# Fitting a helical minibinder to a CopG family protein

How can a small protein cover a long strip of nonpolar side chains without stranding the charged and amide groups scattered along it? Burying hydrocarbon is generally favorable, but a polar group removed from water needs a new partner. This was the problem posed by a largely helical site on a bacterial ribbon-helix-helix protein of the CopG family. All structures and effects on binding described here were computed, not measured.

Target sequence: MGELKHRLTVRLTDEHVTHLNNLANASGLKRNEVMRRLLLSEQIPSAAERRDIQQILRVQKEQNRLGGLLKKALTEREEKASLRRTLAEIERNAAELRRLIGHIRGVS

Starting minibinder, with 69 residues and two helices: MENLSLKELKDLYVKSMEEVAKQFRKIEDLKENGENSKEAEKKLAKAMEDEKLFGNLLIKKIKKQFFGL

The two are predicted to dock like this:
């Protein structure tokens, strides 16, 4: 294990401190040890990853909007193969994006 | 195309989906008014091809960038 060489100071809300105390009490660990273990166990997305996730979420919003439009068109109009194909592609891509986002976020 | 960033691919994909919706509604309006819709139908077909292309490229980019696939 590493030698404890560094000291950092952070401001915490009352909620942070209450949660930390609860974890320390439940575990029997000192608060500083709880914090050290949390730091090693938590994954925080990089700024670049957060921006990329935001871009993907914009895609999902537009997929839902266009998918709704095409579903309505297919029920109200003579069905066209091109509309059905485009809707299927959008639904397939939306499902794949949900799966990929779940993996990216679930790894944390 | 393969050198496009995730943001650029997202913008192209979103733009293609917006164009599909735009041209679809324009065709509805033209037909309701008894007007020729042939040019809007051509734009719709192109937008649908763009949606297919950029949707596939965006998925590929995400897989490569986040999963090494």
């Amino acid at each position: 294990m590493g030698e404890l060489k560094h000291r950092l100071t952070v401001r915490l809300t009352d909620e942070h401190v209450t949660h930390l105390n609860n974890l320390a009490n439940a575990s029997g660990l000192k608060r500083n040890e709880v914090m050290r273990r949390l730091l090693l166990s938590e994954q925080i997305p990089s700024a670049a990853e957060r921006r990329d996730i935001q871009q993907i979420l914009r895609v999902q919003k537009e997929q839902n909007r266009l998918g709704g439009l095409l579903k309505k068109a297919l029920t109200e109009r003579e069905e066209k193969a091109s509309l059905r194909r485009t809707l299927a592609e959008i639904e397939r891509n939306a499902a794949e994006l949900r799966r990929l986002i779940g993996h990216i976020r679930g790894v944390s | 195309m393969e050198n496009l960033s995730l943001k650029e691919l997202k913008d192209l994909y979103v733009k293609s989906m917006e164009e599909v919706a735009k041209q679809f509604r324009k065709i509805e309006d033209l037909k309701e008014n008894g007007e020729n819709s042939k040019e809007a139908e051509k734009k719709l077909a192109k937008a649908m091809e763009d949606e297919k292309l950029f949707g596939n490229l965006l998925i590929k980019k995400i897989k490569k960038q986040f999963f090494g696939l």

## 1. Val20→Ser and Asn56→Ala

In the starting binder, Val20 on helix 1 rested against target Leu66, while Asn56 on helix 2 grazed target Asn93. The double swap was strongly favored by the calculation and became the best design so far. Ser20 held no steady contact, Ala56 stayed marginal, and the binder shifted, bringing its Lys7 and Lys10 against target Asp52. A better overall seating may explain the gain, but neither swap was tested alone.

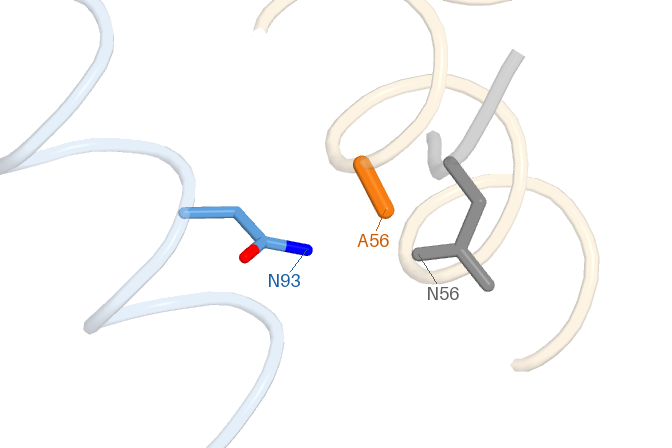
Asn56→Ala beside target Asn93, with the old side chain gray, the new one orange and the target blue. The close-ups each come from a single predicted structure, whose polar contacts are dashed; some don't hold up in repeat predictions, and the text doesn't count them.

## 2. Met48→Val and Lys63→Arg

On helix 2, Met48 lay among target Leu70, Thr86, Leu87 and Ile90, and Lys63 paired with target Glu96 while touching Leu100. Together the swaps were predicted to diminish binding and were dropped. Val48 met target Gly67 and Lys71 instead, and Arg63 had no stable partner. Lost nonpolar packing, the lost salt bridge or both could have been responsible.

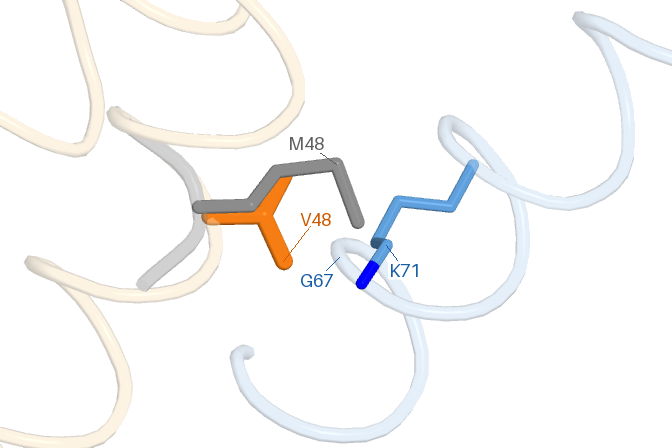
Met48→Val near target Gly67 and Lys71, with the old binder overlaid on the new pose.

## 3. Tyr13→Lys

Tyr13 on helix 1 touched target Ile56 and Leu97 and hydrogen-bonded to Gln60. The calculation disfavored lysine, so tyrosine stayed. Lys13 formed a hydrogen bond to target Gln63, but its slender, charged side chain probably could not replace a ring that served both nonpolar and polar neighbors.

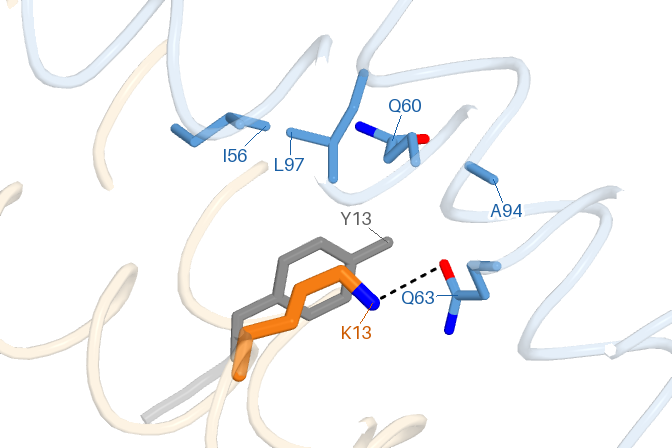
Tyr13→Lys among target Ile56, Gln60, Gln63 and Leu97.

## 4. Glu28→Asp

Glu28 on helix 1 had no lasting target contact in the best design so far. Shortening it left predicted binding essentially unchanged, and the swap was not kept. Asp28 also lacked a partner and preserved the charge, which likely explains the indifference.

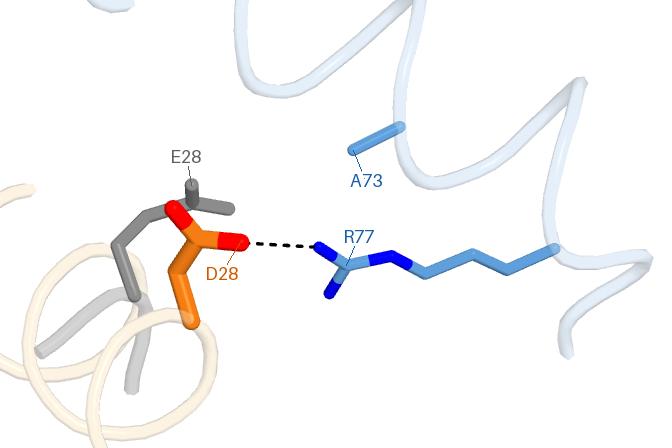
Glu28→Asp with target Ala73 and Arg77.

## 5. Phe67→Thr

Near the end of helix 2, Phe67 covered target Leu100, His103 and Ile104. Threonine was neither favored nor disfavored by the calculation, and phenylalanine remained. Thr67 reached only target Ile104, suggesting that a full ring was dispensable here.

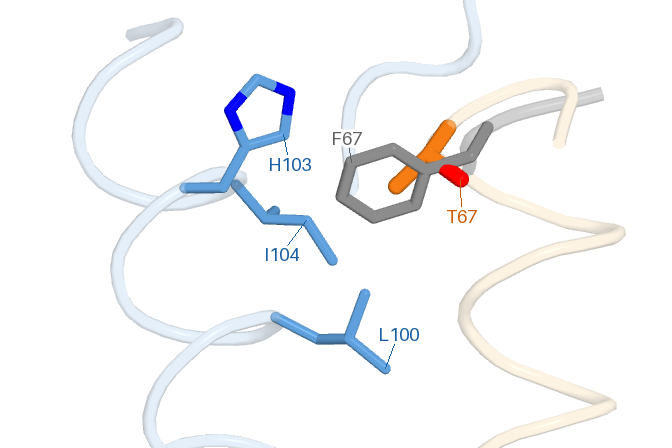
Phe67→Thr beside target Leu100, His103 and Ile104.

## 6. Ala56→Val

Binder Ala56 only brushed target Asn93. Valine made no appreciable difference to computed binding and was not adopted. It remained just as peripheral, so its extra methyl groups apparently found little to cover.

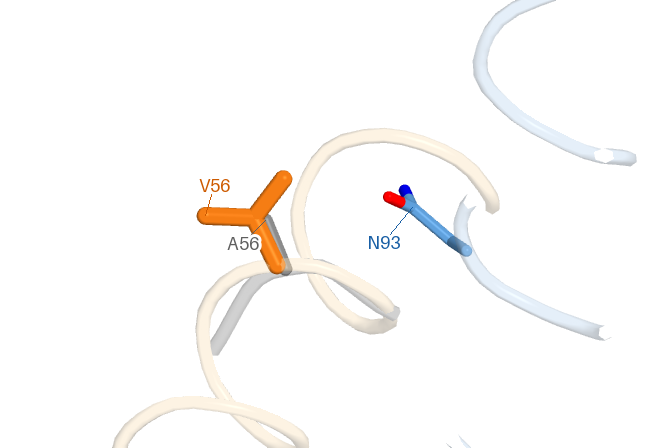
Ala56→Val next to target Asn93.

## 7. Phe24→Met and Glu49→Leu

Phe24 on helix 1 contacted target Leu66, Leu69, Leu70 and Ala73, while binder Glu49 on helix 2 hydrogen-bonded to target Thr86. Predicted stability held roughly level, and the pair was set aside. Met24 lay against target Gly67, Leu70, Lys71 and Leu74, and Leu49 lost the hydrogen bond. Flexible methionine may have supplied comparable packing.

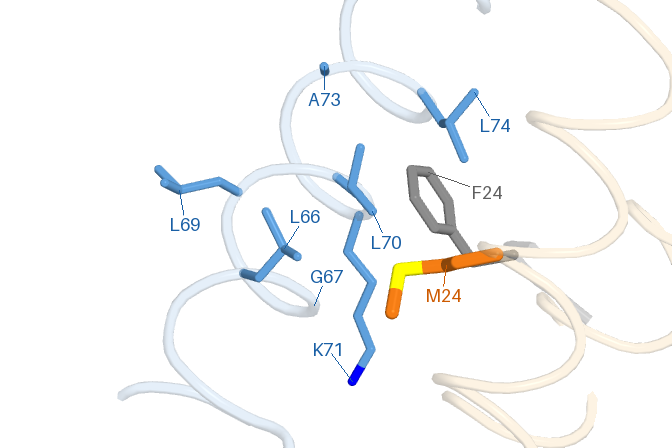
Phe24→Met amid target residues including Leu66, Leu70, Lys71 and Leu74.

## 8. Ala45→Ile

Ala45 on helix 2 scarcely reached target Leu83. The calculation was indifferent to isoleucine, so alanine was retained. Despite its bulk, Ile45 made no firmer contact, probably because this position lay at the rim of the interface.

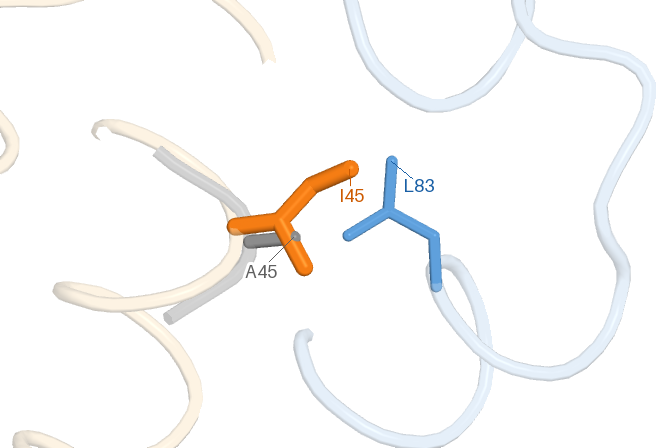
Ala45→Ile near target Leu83.

## 9. Phe67→Tyr

This swap added a hydroxyl to the binder ring lying against target Leu100, His103 and Ile104. Binding was predicted to stay about the same, and the variant was not carried forward. Tyr67 touched target Leu100 and hydrogen-bonded to its backbone but lost the other contacts. As with threonine, the position seemed tolerant.

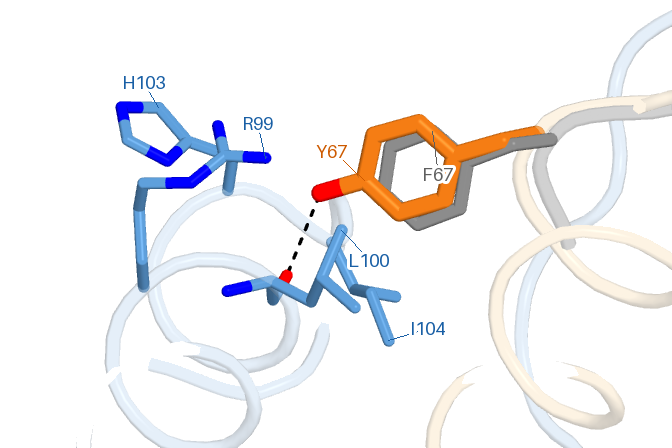
Phe67→Tyr with target Arg99, Leu100, His103 and Ile104.

## 10. Glu49→Leu

Binder Glu49, the hydrogen-bond partner of target Thr86, was now replaced alone. The computed effect was negligible, and glutamate stayed. Leu49 merely skimmed that threonine. The bond may have been worth little, although a new salt bridge from binder Glu41 to target Lys80 could have compensated.

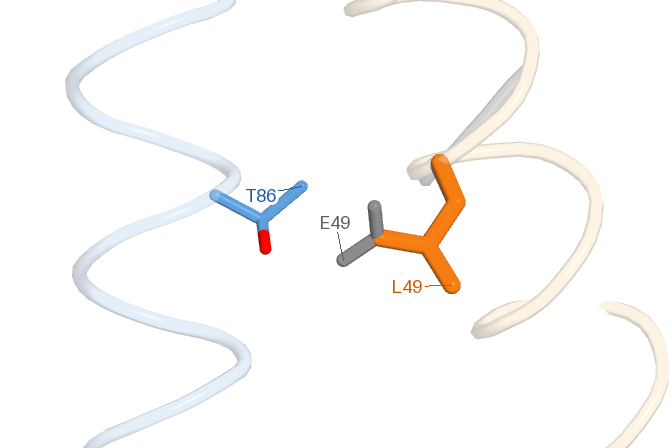
Glu49→Leu beside target Thr86.

## 11. Phe66→Tyr

Phe66 on helix 2 nestled among target Gln43, Pro45, Glu49 and Ile104. Tyrosine was predicted neither to stabilize nor to destabilize the complex and was passed over. It kept similar packing, reached target Ile53 and hydrogen-bonded to target Glu49. Contacts lost by binder Val14 and Met48 perhaps offset these additions.

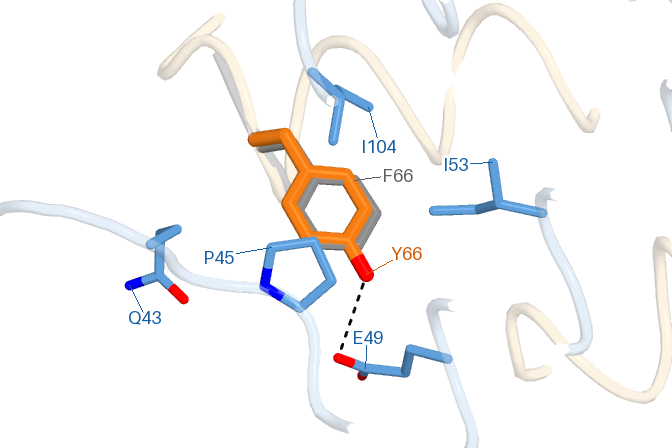
Phe66→Tyr among target Gln43, Pro45, Glu49, Ile53 and Ile104.

## 12. Ala21→Leu and Lys52→Asp

Ala21 on helix 1 lightly touched target Gln63 and Leu66. Lys52 on helix 2 lay along target Thr86 and Glu89, with a backbone hydrogen bond to Asn93. This variant was predicted to destabilize the complex greatly and was discarded. No reliable binding arrangement emerged, so contacts could not explain the result. Crowding by leucine and repulsion between aspartate and target Glu89 were both plausible.

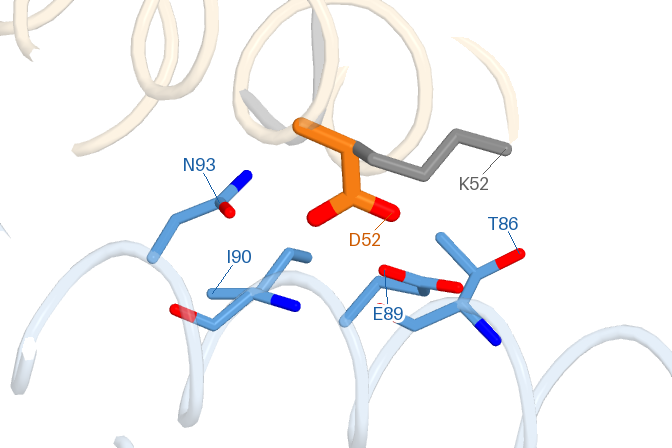
Lys52→Asp overlaid on the earlier design's pose, near target Thr86, Glu89, Ile90 and Asn93.

## 13. Ile59→Ser

Ile59 on helix 2 sat against target Asn93, Glu96, Leu97 and Leu100. Serine was disfavored by the calculation and not retained. The binder took a different pose, with Ser59 just grazing target Leu57 and Gln60. A small polar group probably could not anchor the helix on the original leucine patch.

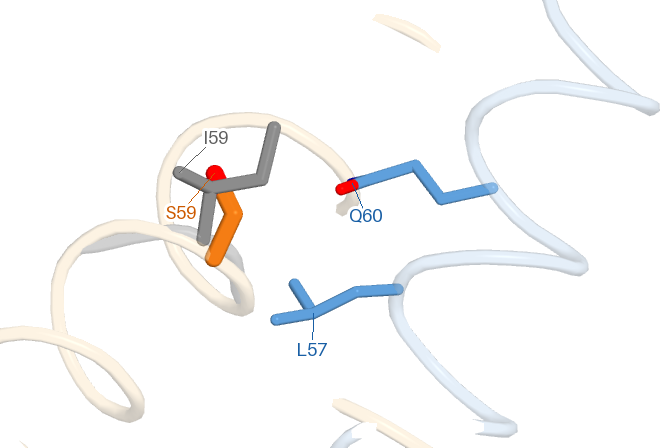
Ile59→Ser near target Leu57 and Gln60, with the old binder overlaid on the new pose.

## 14. Lys7→Arg

Early in helix 1, Lys7 leaned on target Asp52. Predicted binding hardly moved with arginine, so lysine remained. Arg7 added a salt bridge to that aspartate, but such surface pairs compete with water, which may have limited its value.

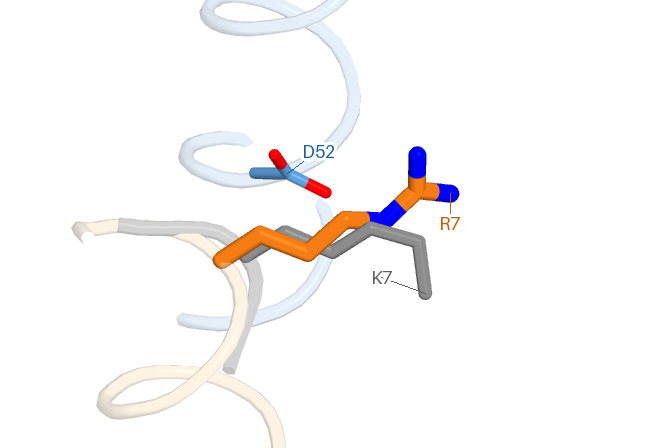
Lys7→Arg beside target Asp52.

## 15. Met17→Ile

Met17 on helix 1 contacted target Val59, Gln60 and Gln63. Isoleucine was predicted to boost binding and joined the best design so far. Ile17 still touched target Val59 and Gln63, while binder Tyr13 gained packing against target Val59 and Gln60. The compact, branched side chain may have let the neighboring ring settle closer.

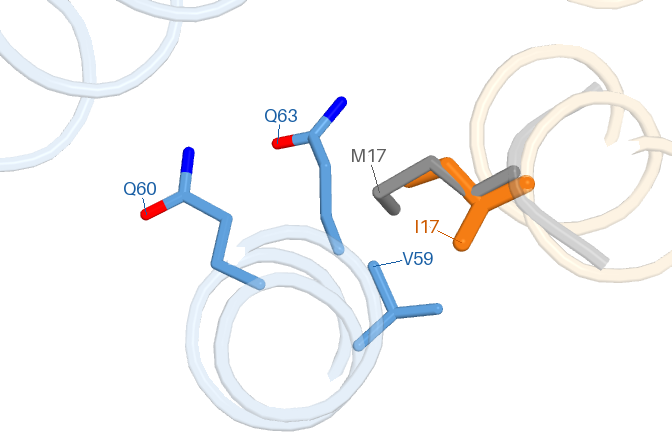
Met17→Ile with target Val59, Gln60 and Gln63.

## 16. Leu44→His

Leu44 on helix 2 made only glancing contact with target Leu70. The calculation favored histidine, and it was carried forward. His44 pressed against target Leu70 and the loop residue Arg77, hydrogen-bonding to the latter, while binder Lys31 gained a salt bridge to target Glu76. A polar ring probably suited this boundary between nonpolar helix and charged loop.

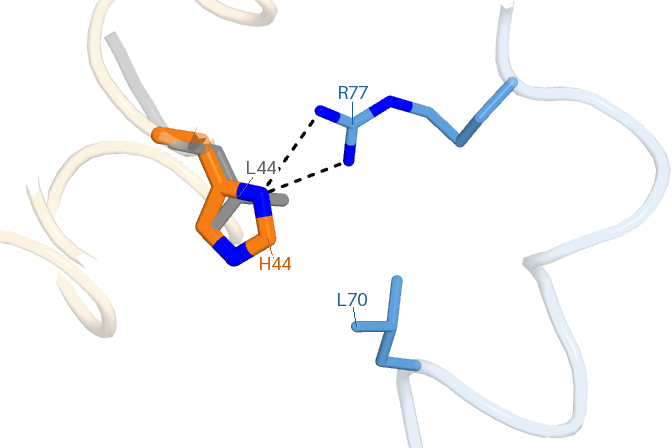
Leu44→His beside target Leu70 and Arg77.

## 17. Glu49→Arg

Binder Glu49 still hydrogen-bonded to target Thr86. Reversing its charge had no clear effect on predicted stability, and the swap was left out. Arg49 hardly reached the threonine, which, together with the leucine result, suggested that neither the bond nor the charge mattered much.

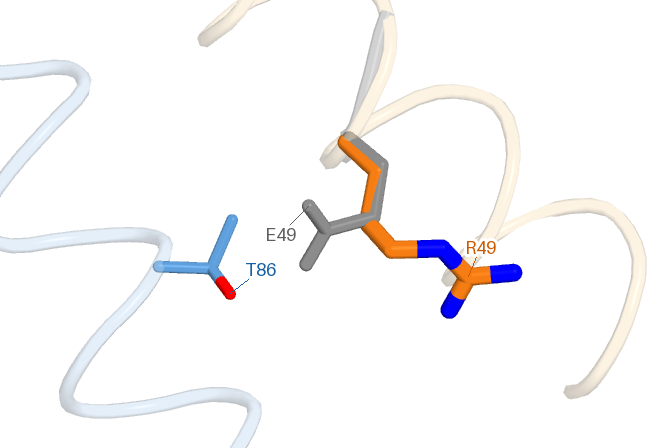
Glu49→Arg near target Thr86.

## What the target wants from a binder

The best design overall carried Val20→Ser, Asn56→Ala, Met17→Ile and Leu44→His, and the calculation strongly favored it over the start.

Final sequence: MENLSLKELKDLYVKSIEESAKQFRKIEDLKENGENSKEAEKKHAKAMEDEKLFGALLIKKIKKQFFGL

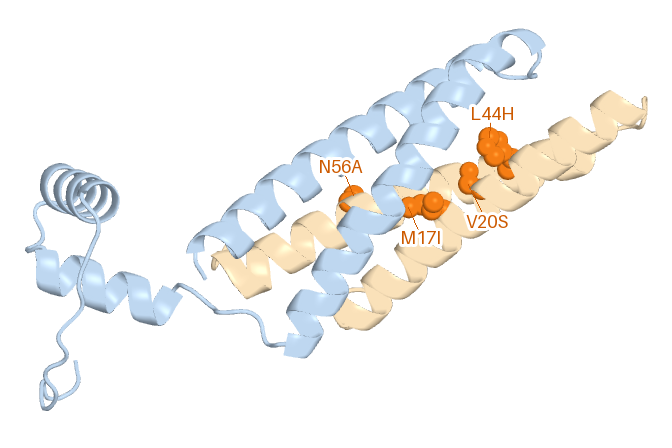
The final complex, with the target pale blue, the binder pale orange and side chains that differ from the start as orange spheres.

The predictions favored nonpolar coverage with polar groups placed where the target could answer them. On binder helix 1, that meant a hydrogen-bonding aromatic at position 13 and a branched hydrophobic residue at 17, both near target Val59 and Gln63. On helix 2, it meant a polar ring at 44 facing target Arg77 and a substantial hydrophobic residue at 59 against target Leu97. Small residues at binder positions 20 and 56 were supported only as a pair, as was keeping the long Met48 and the salt-bridging Lys63.

The predictions argued against lysine at binder position 13, serine at 59, Val48 with Arg63, and especially Leu21 with Asp52. Binder positions 7, 28, 45, 49, 66 and 67 tolerated the swaps tried, and an extra hydrogen bond or salt bridge at the ends of the interface was not enough to boost predicted binding.